Edits to a nanobody against a DUF2383 domain-containing protein

The target is a DUF2383 domain-containing protein from Bacillota, or possibly one domain of it: MNEDTRLLLKECDAGTKMAVDTIDQVLPSIHSSDFKNGLKKYRDAHVSFGDKLHALLSDGDEAAGDIGIMAKASARLMTGFRLMLDDSDKKIASMLTDGCNMGIKSIEKYLNQYTKASKEARKTAENIVRLEENMMEDLRPYL

The starting binder is a nanobody (VHH): QVQLQESGGGLVQPGGSLRLSCAASGTDLSLARNGWYRQAPGKERELVASISIAGITKYAESVEGRFTISRDNVKNTLYLQMNSLKPEDTAMYYCRDYITLSWGQGTQVTVSS

Predicted starting complex, target first:
């Protein structure tokens, strides 16, 4: 696979891993059962996209992936959300909404930067953007 | 490749009922927002009902209380139960996956005496 495709897929993979870790950190603190159950489904959706990204990366020679980038991104995000002690459902929904916006912004920047990425990689990135948009819409009642 | 296949349309009398199905392949409907749209001849395609990943449903005002959207995650199938059908419900009905923005080919619903 070309370099733009590989870099786009790796950035998307890091983003989905961050989303899963973030959701896992906040789930125990959520009081509303509807909010918690909906968020579990969004966790599963991010896992499913992560599996798709791994499948696309394994079709190329990606075994020597950049573990340092993904580890650094995960660590910073986990630290930020671990500091959300005793937070209300409103605060959690607000911070998750901010996370969705950051994810969309990042993916759109990567799409503009990696112009030679394959059609399939670009479509997968665009589908992740739409997942984040759907998630923000479902978070609105809890803001 | 994503494929959406609608079925269950047909001819029905006013006040009757139909259940539309949309079988999906190449996508997991449980991990996306999905919807039903309809298009009558000479009109724009309009949203009839949608269901979010979390299961939150929304309906067009003209069908609220008469139509029910649901999803079977095991069968990977989206449904639209249509009750108390009226002649103005006559249209081609389409399902849509909101992640991939894919459409099905449609199933015709005709309500006439």
């Amino acid at each position: 696979m070309n370099e733009d495709t590989r870099l786009l897929l790796k950035e998307c993979d890091a983003g989905t891993k961050m989303a899963v870790d973030t959701i896992d950190q906040v789930l125990p603190s959520i009081h509303s059962s509807d909010f918690k159950n909906g968020l579990k489904k969004y966790r599963d959706a991010h896992v499913s996209f992560g599996d798709k990204l791994h499948a696309l990366l394994s079709d190329g020679d990606e075994a020597a992936g950049d573990i340092g980038i993904m580890a650094k991104a995960s660590a910073r995000l986990m630290t930020g959300f671990r500091l959300m002690l005793d937070d209300s459902d409103k605060k959690i929904a607000s911070m998750l909404t901010d996370g969705c916006n950051m994810g969309i912004k990042s993916i759109e920047k990567y799409l503009n930067q990696y112009t030679k990425a394959s059609k399939e990689a670009r479509k997968t990135a665009e589908n992740i953007v739409r997942l984040e948009e759907n998630m923000m819409e479902d978070l609105r009642p809890y803001l | 490749q994503v494929q959406l296949q609608e079925s269950g349309g047909g001819l029905v009398q006013p006040g009757g009922s139909l259940r539309l199905s949309c079988a999906a392949s190449g996508t997991d409907l449980s991990l996306a927002r999905n919807g039903w749209y309809r298009q009558a001849p000479g009109k724009e395609r309009e949203l009839v009902a949608s269901i979010s990943i979390a299961g939150i449903t929304k309906y067009a005002e003209s069908v609220e209380g008469r139509f029910t959207i649901s999803r079977d995650n095991v069968k990977n199938t989206l449904y639209l139960q249509m009750n108390s059908l009226k002649p103005e419900d006559t249209a081609m009905y389409y399902c849509r996956d909101y992640i991939t923005l894919s459409w099905g080919q449609g199933t015709q619903v005709t309500v006439s005496s």

The site is a helical surface formed by two stretches of the target. One contributes G38, K41, Y42, D44, A45, S48 and F49, and the other N127, R130, L131, N134, E137 and D138. Numbering is sequential along each chain and follows no antibody scheme. All structures and outcomes here are computed, and none is a laboratory measurement. Each step edits the running best, initially the starting nanobody, which cannot be placed on the target with confidence.

Step 1, S30Q+I53V, is predicted to be harmless but brings no gain. It lengthens a polar side chain in CDR1 and trims a hydrophobic one in CDR2. The placement stays uncertain, and neither edit is kept.

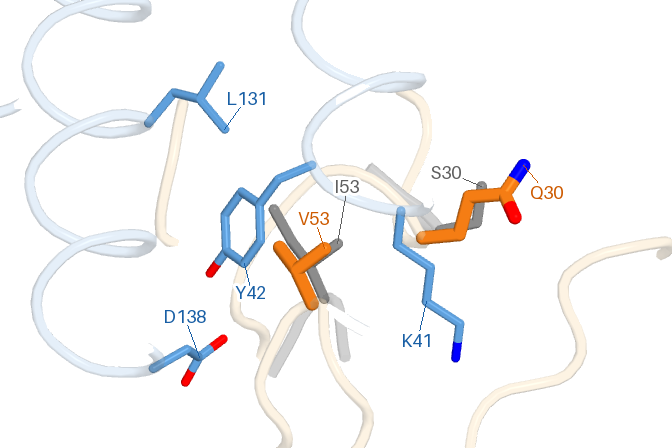
S30Q+I53V is shown with old side chains in gray, new ones in orange, and target K41, Y42, L131 and D138 in blue. Dashes in these pictures mark polar contacts in a single prediction; the text counts only contacts that most of the models share.

In step 2, I53F+A54D is predicted to be harmful. CDR2 gains an aromatic ring and a negative charge side by side, but their effects cannot be separated, and no reliable pose emerges.

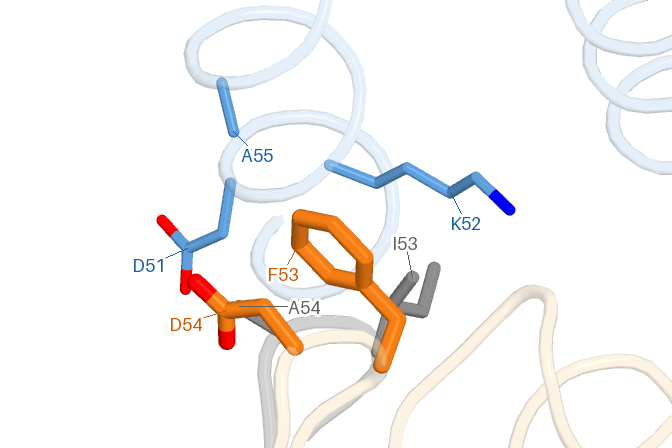
I53F+A54D is shown with target D51, K52 and A55, the old binder overlaid on the new pose.

Step 3 combines S52E+I99V, with a harmful predicted effect. An acid replaces a small hydroxyl side chain in CDR2, while CDR3 loses a methyl group. There are no dependable contacts to assign the loss to either.

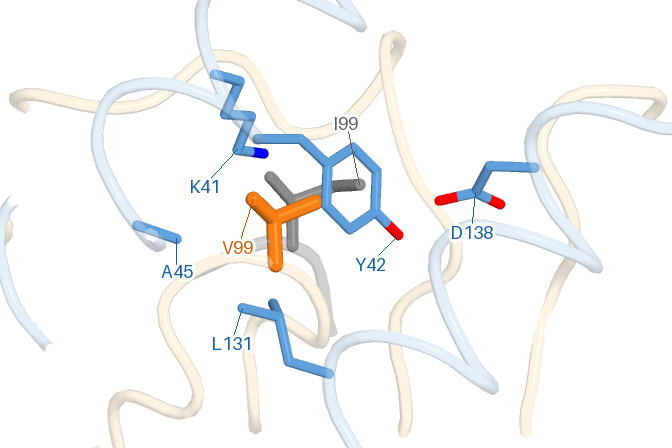
I99V is shown with target K41, Y42, A45, L131 and D138, the old binder overlaid on the new pose.

R33E, in step 4, is predicted to be harmful. Reversing this CDR1 charge from positive to negative leaves the nanobody's position unresolved.

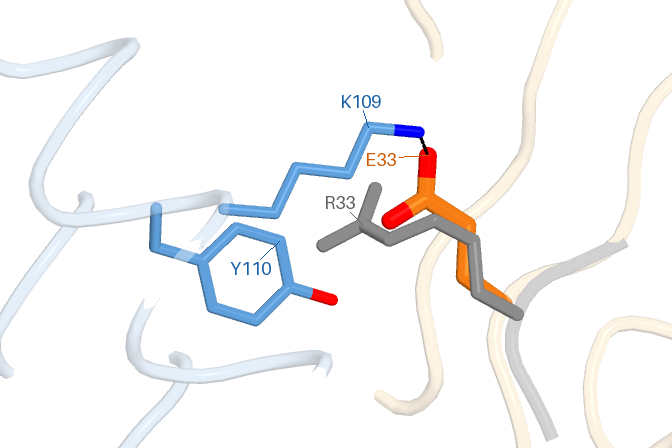
R33E is shown with target K109 and Y110, the old binder overlaid on the new pose.

For S52F in step 5, the prediction is harmful. A bulky ring with no hydroxyl replaces the CDR2 serine, but the modelled complex is too uncertain to show which property matters.

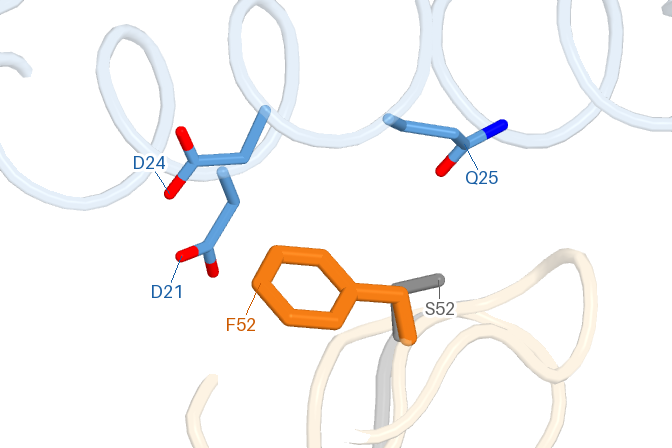
S52F is shown with target D21, D24 and Q25, the old binder overlaid on the new pose.

Step 6 makes I53V alone, which is predicted to be harmless, leaving the design about level. The shorter CDR2 side chain does not settle the pose by itself and is not retained.

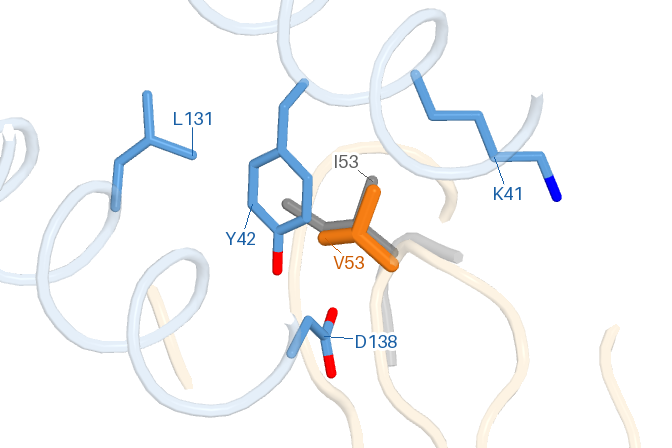
I53V is shown with target K41, Y42, L131 and D138.

In step 7, A54V+L101M is predicted to do harm. The pair adds branched bulk to CDR2 and a more flexible hydrophobic chain to CDR3, with no trustworthy interface to explain the result.

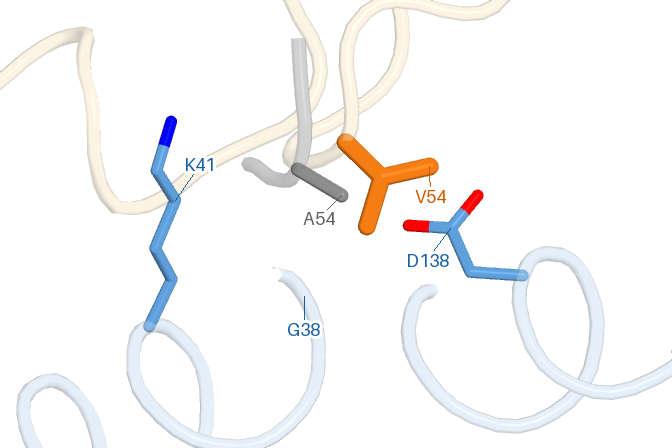
A54V is shown with target G38, K41 and D138.

R33Y+L101W, step 8, is computed to be harmful. Large aromatic residues enter CDR1 and CDR3 and a positive charge is lost, while the binding mode stays undefined.

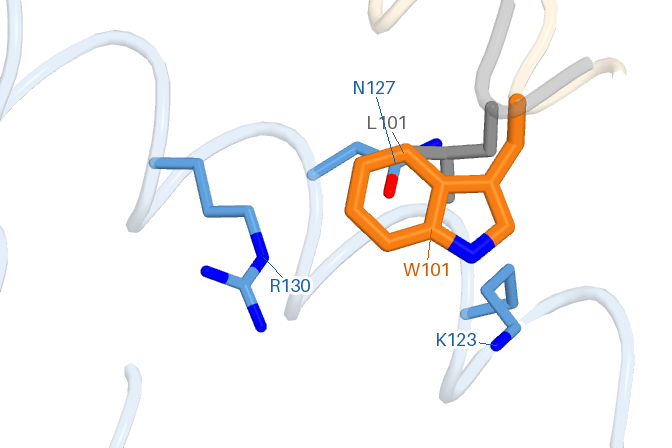
L101W is shown with target K123, N127 and R130, the old binder overlaid on the new pose.

Step 9 makes I99V alone, and it is predicted to be harmful. Valine keeps isoleucine's branching with less nonpolar surface, so size may matter at this CDR3 position, although no reliable pose supports that reading.

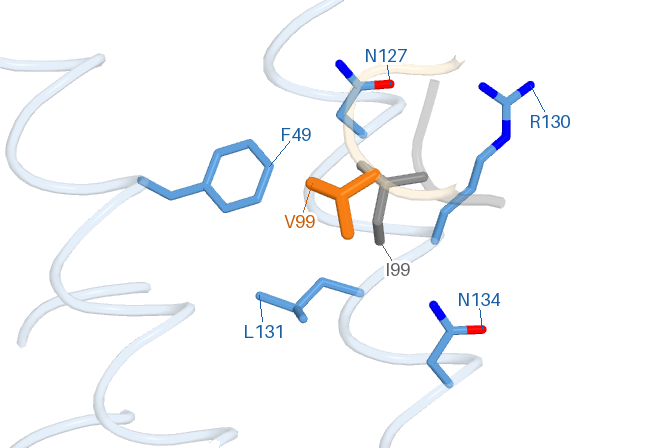
I99V is shown with target F49, N127, R130, L131 and N134.

S52A, in step 10, is predicted to be harmful. Only a hydroxyl is removed, which suggests a role for that group even though its partner cannot be identified here. The starting design is still the running best.

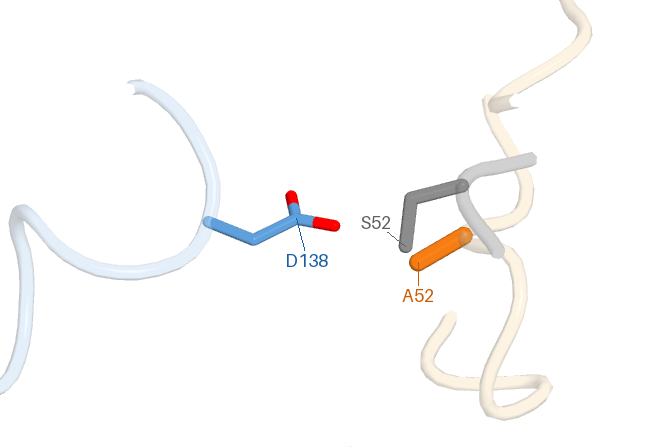
S52A is shown with target D138.

Step 11, R33K+I53V, is predicted to be very helpful, and both edits are carried forward. The nanobody now takes a well-defined pose, in which its K33 forms a salt bridge with target E137 and its V53 rests against target K41 and Y42. Valine suits the nonpolar surface offered by a lysine stem and a tyrosine ring. Since I53V alone changes little, the gain appears to depend on R33K, though whether it also needs the valine is untested. Arginine is positive too, so lysine's smaller charged tip may simply fit better beside E137.

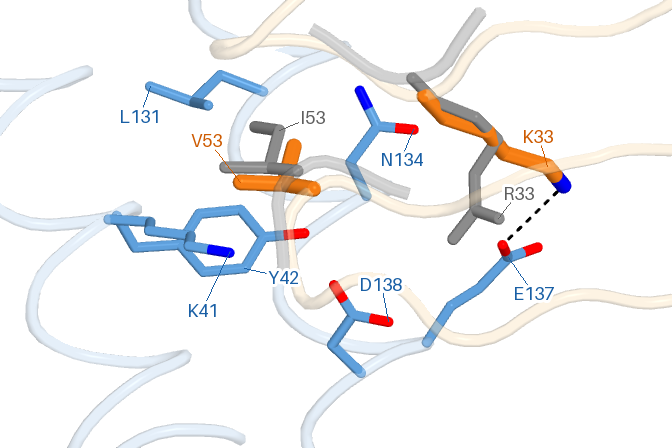
R33K+I53V is shown with target K41, Y42, L131, N134, E137 and D138.

In step 12, I99Y is predicted to be very harmful. In the running best, I99 of CDR3 nestles among target F49, N127, R130 and L131 and makes a backbone hydrogen bond to R130. With tyrosine the pose becomes uncertain, perhaps because the long, rigid ring does not fit this partly hydrophobic patch.

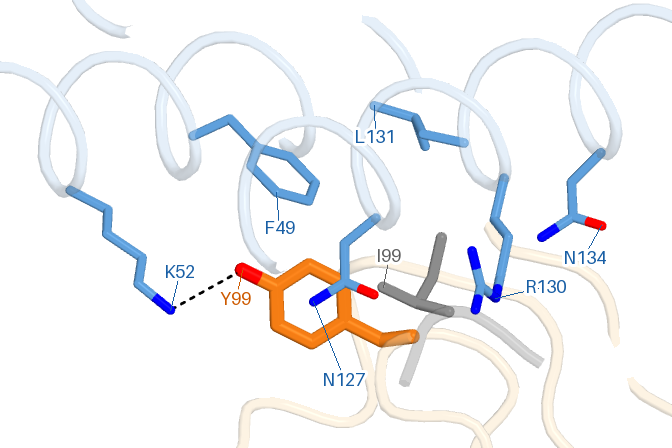
I99Y is shown with target F49, K52, N127, R130, L131 and N134.

Step 13 makes I99N, with a strongly harmful predicted effect. Asparagine is nearer isoleucine in size, yet the defined pose is lost again. Its polar amide is probably a poor substitute for hydrocarbon against target F49 and L131.

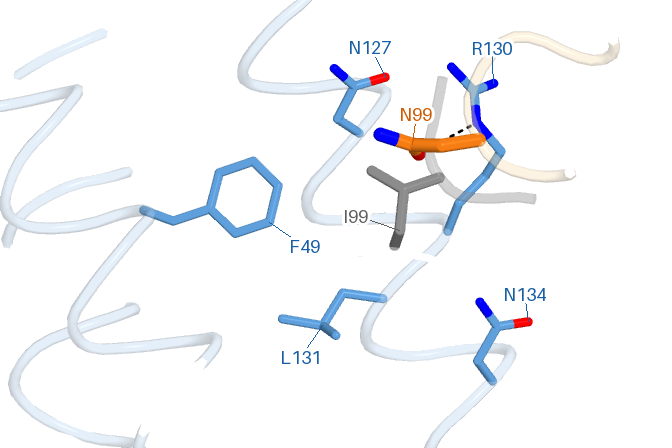
I99N is shown with target F49, N127, R130, L131 and N134.

I99D, step 14, is predicted to be very harmful. Aspartate could in principle pair with target R130, but no dependable interface remains. Burying a charge where isoleucine meets nonpolar groups is likely to cost more than such a pairing returns.

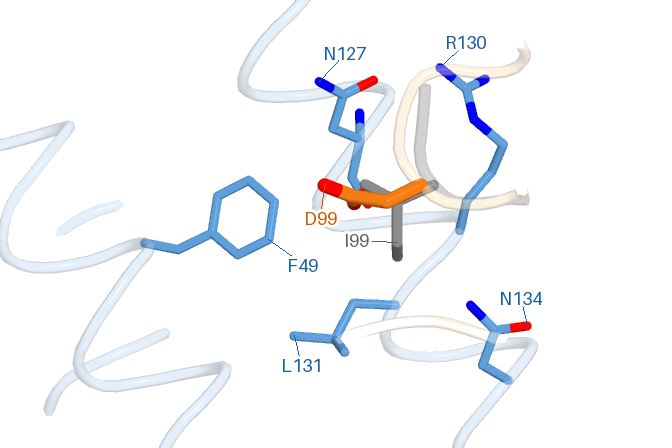
I99D is shown with target F49, N127, R130, L131 and N134, the variant overlaid on the earlier design's pose.

In step 15, L31F is predicted to be helpful and joins the running best. Leucine at this CDR1 position lies against target D44 and A45, and phenylalanine keeps both contacts while also reaching S48. The small side chains of A45 and S48 plausibly leave a shallow surface that a flat ring covers more fully.

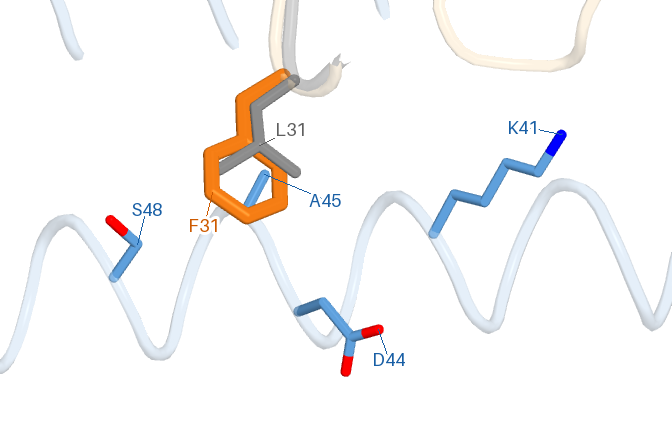
L31F is shown with target K41, D44, A45 and S48.

Step 16 applies S52A to the current running best, where it is predicted to be very harmful. Binder S52 hydrogen-bonds to target D138, and with alanine the nanobody can no longer be placed reliably. A need for a small hydrogen-bond donor beside this acid would also fit the earlier losses with alanine, phenylalanine and the pair containing glutamate.

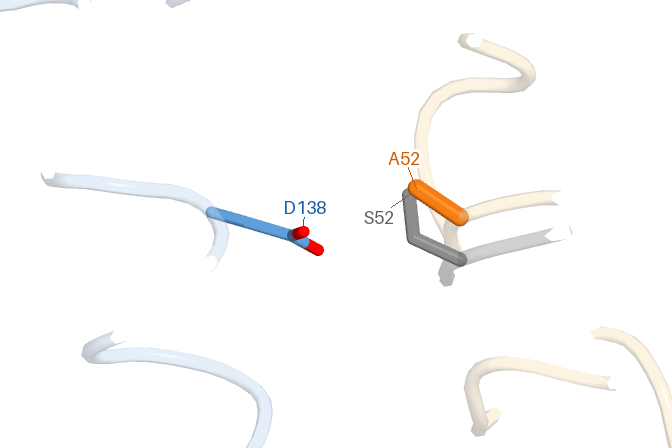
S52A is shown beside target D138.

For S30Q in step 17, the predicted effect is helpful, and the edit is kept. Neither serine nor glutamine at this CDR1 position touches the target consistently, but nearby binder K33 gains a backbone hydrogen bond to target N134. The benefit may therefore come indirectly, through the shape of the loop. The same edit brings no gain alongside I53V in step 1, so its value seems to depend on the surrounding sequence.

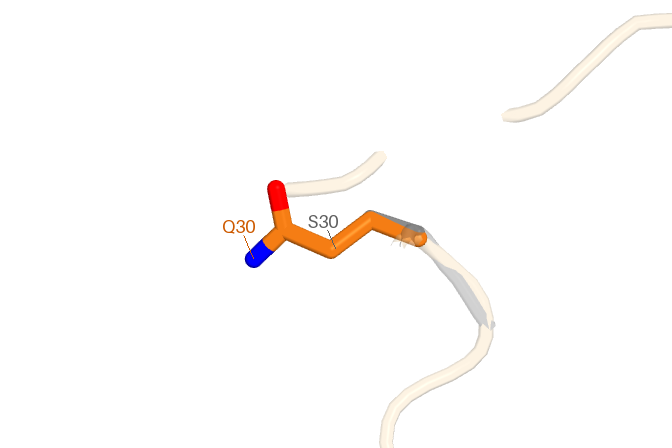
S30Q is shown with no target residue close enough to be drawn.

Step 18, V53P, is predicted to be very harmful and is discarded. Valine contacts both target K41 and Y42, whereas proline keeps only Y42. Binder A54 loses its packing and its backbone hydrogen bond with target D138, and binder K33 loses its backbone hydrogen bond to target N134. Proline restricts the backbone and lacks an amide hydrogen, so it probably reshapes CDR2 in a way that exchanging isoleucine and valine does not.

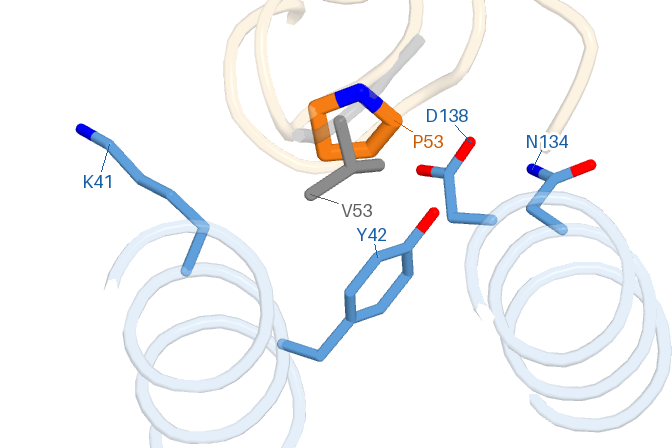
V53P is shown with target K41, Y42, N134 and D138.

The best design overall carries S30Q+L31F+R33K+I53V, has a confidently modelled interface, and is predicted to be far better than the start: QVQLQESGGGLVQPGGSLRLSCAASGTDLQFAKNGWYRQAPGKERELVASISVAGITKYAESVEGRFTISRDNVKNTLYLQMNSLKPEDTAMYYCRDYITLSWGQGTQVTVSS

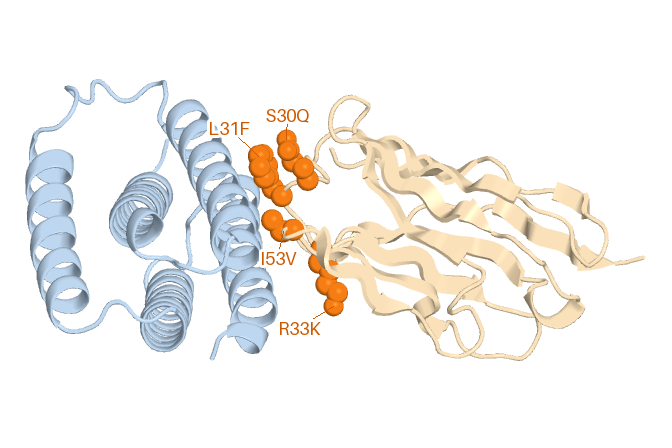
The whole final complex is shown with the target in pale blue, the binder in pale orange, and side chains that differ from the start as orange spheres.

Against this target, the predictions favor a binder that combines polar partners for the acidic pair E137 and D138 with well-sized hydrophobic residues nearby. In CDR1, they favor lysine at 33 for the salt bridge to target E137, and phenylalanine at 31 to cover target D44, A45 and S48. Glutamine at 30 helps in that setting, apparently indirectly. In CDR2, they favor serine at 52 to hydrogen-bond with target D138 and a compact aliphatic residue such as valine at 53 against target K41 and Y42. Alanine at 54 also meets D138, although its replacements are tested only in pairs. In CDR3, isoleucine at 99 is preferred to every alternative tried. In the final model it lies against target N127, R130 and L131 with a backbone hydrogen bond to R130, which binder L101 also touches.

The predictions disfavor an acid at binder position 33, loss of the hydroxyl at 52, proline at 53, and valine, tyrosine, asparagine or aspartate at 99. They also suggest that matching charge or hydrophobicity is not enough here, since residues as similar as arginine and lysine at 33, or isoleucine and valine at 99, are not interchangeable.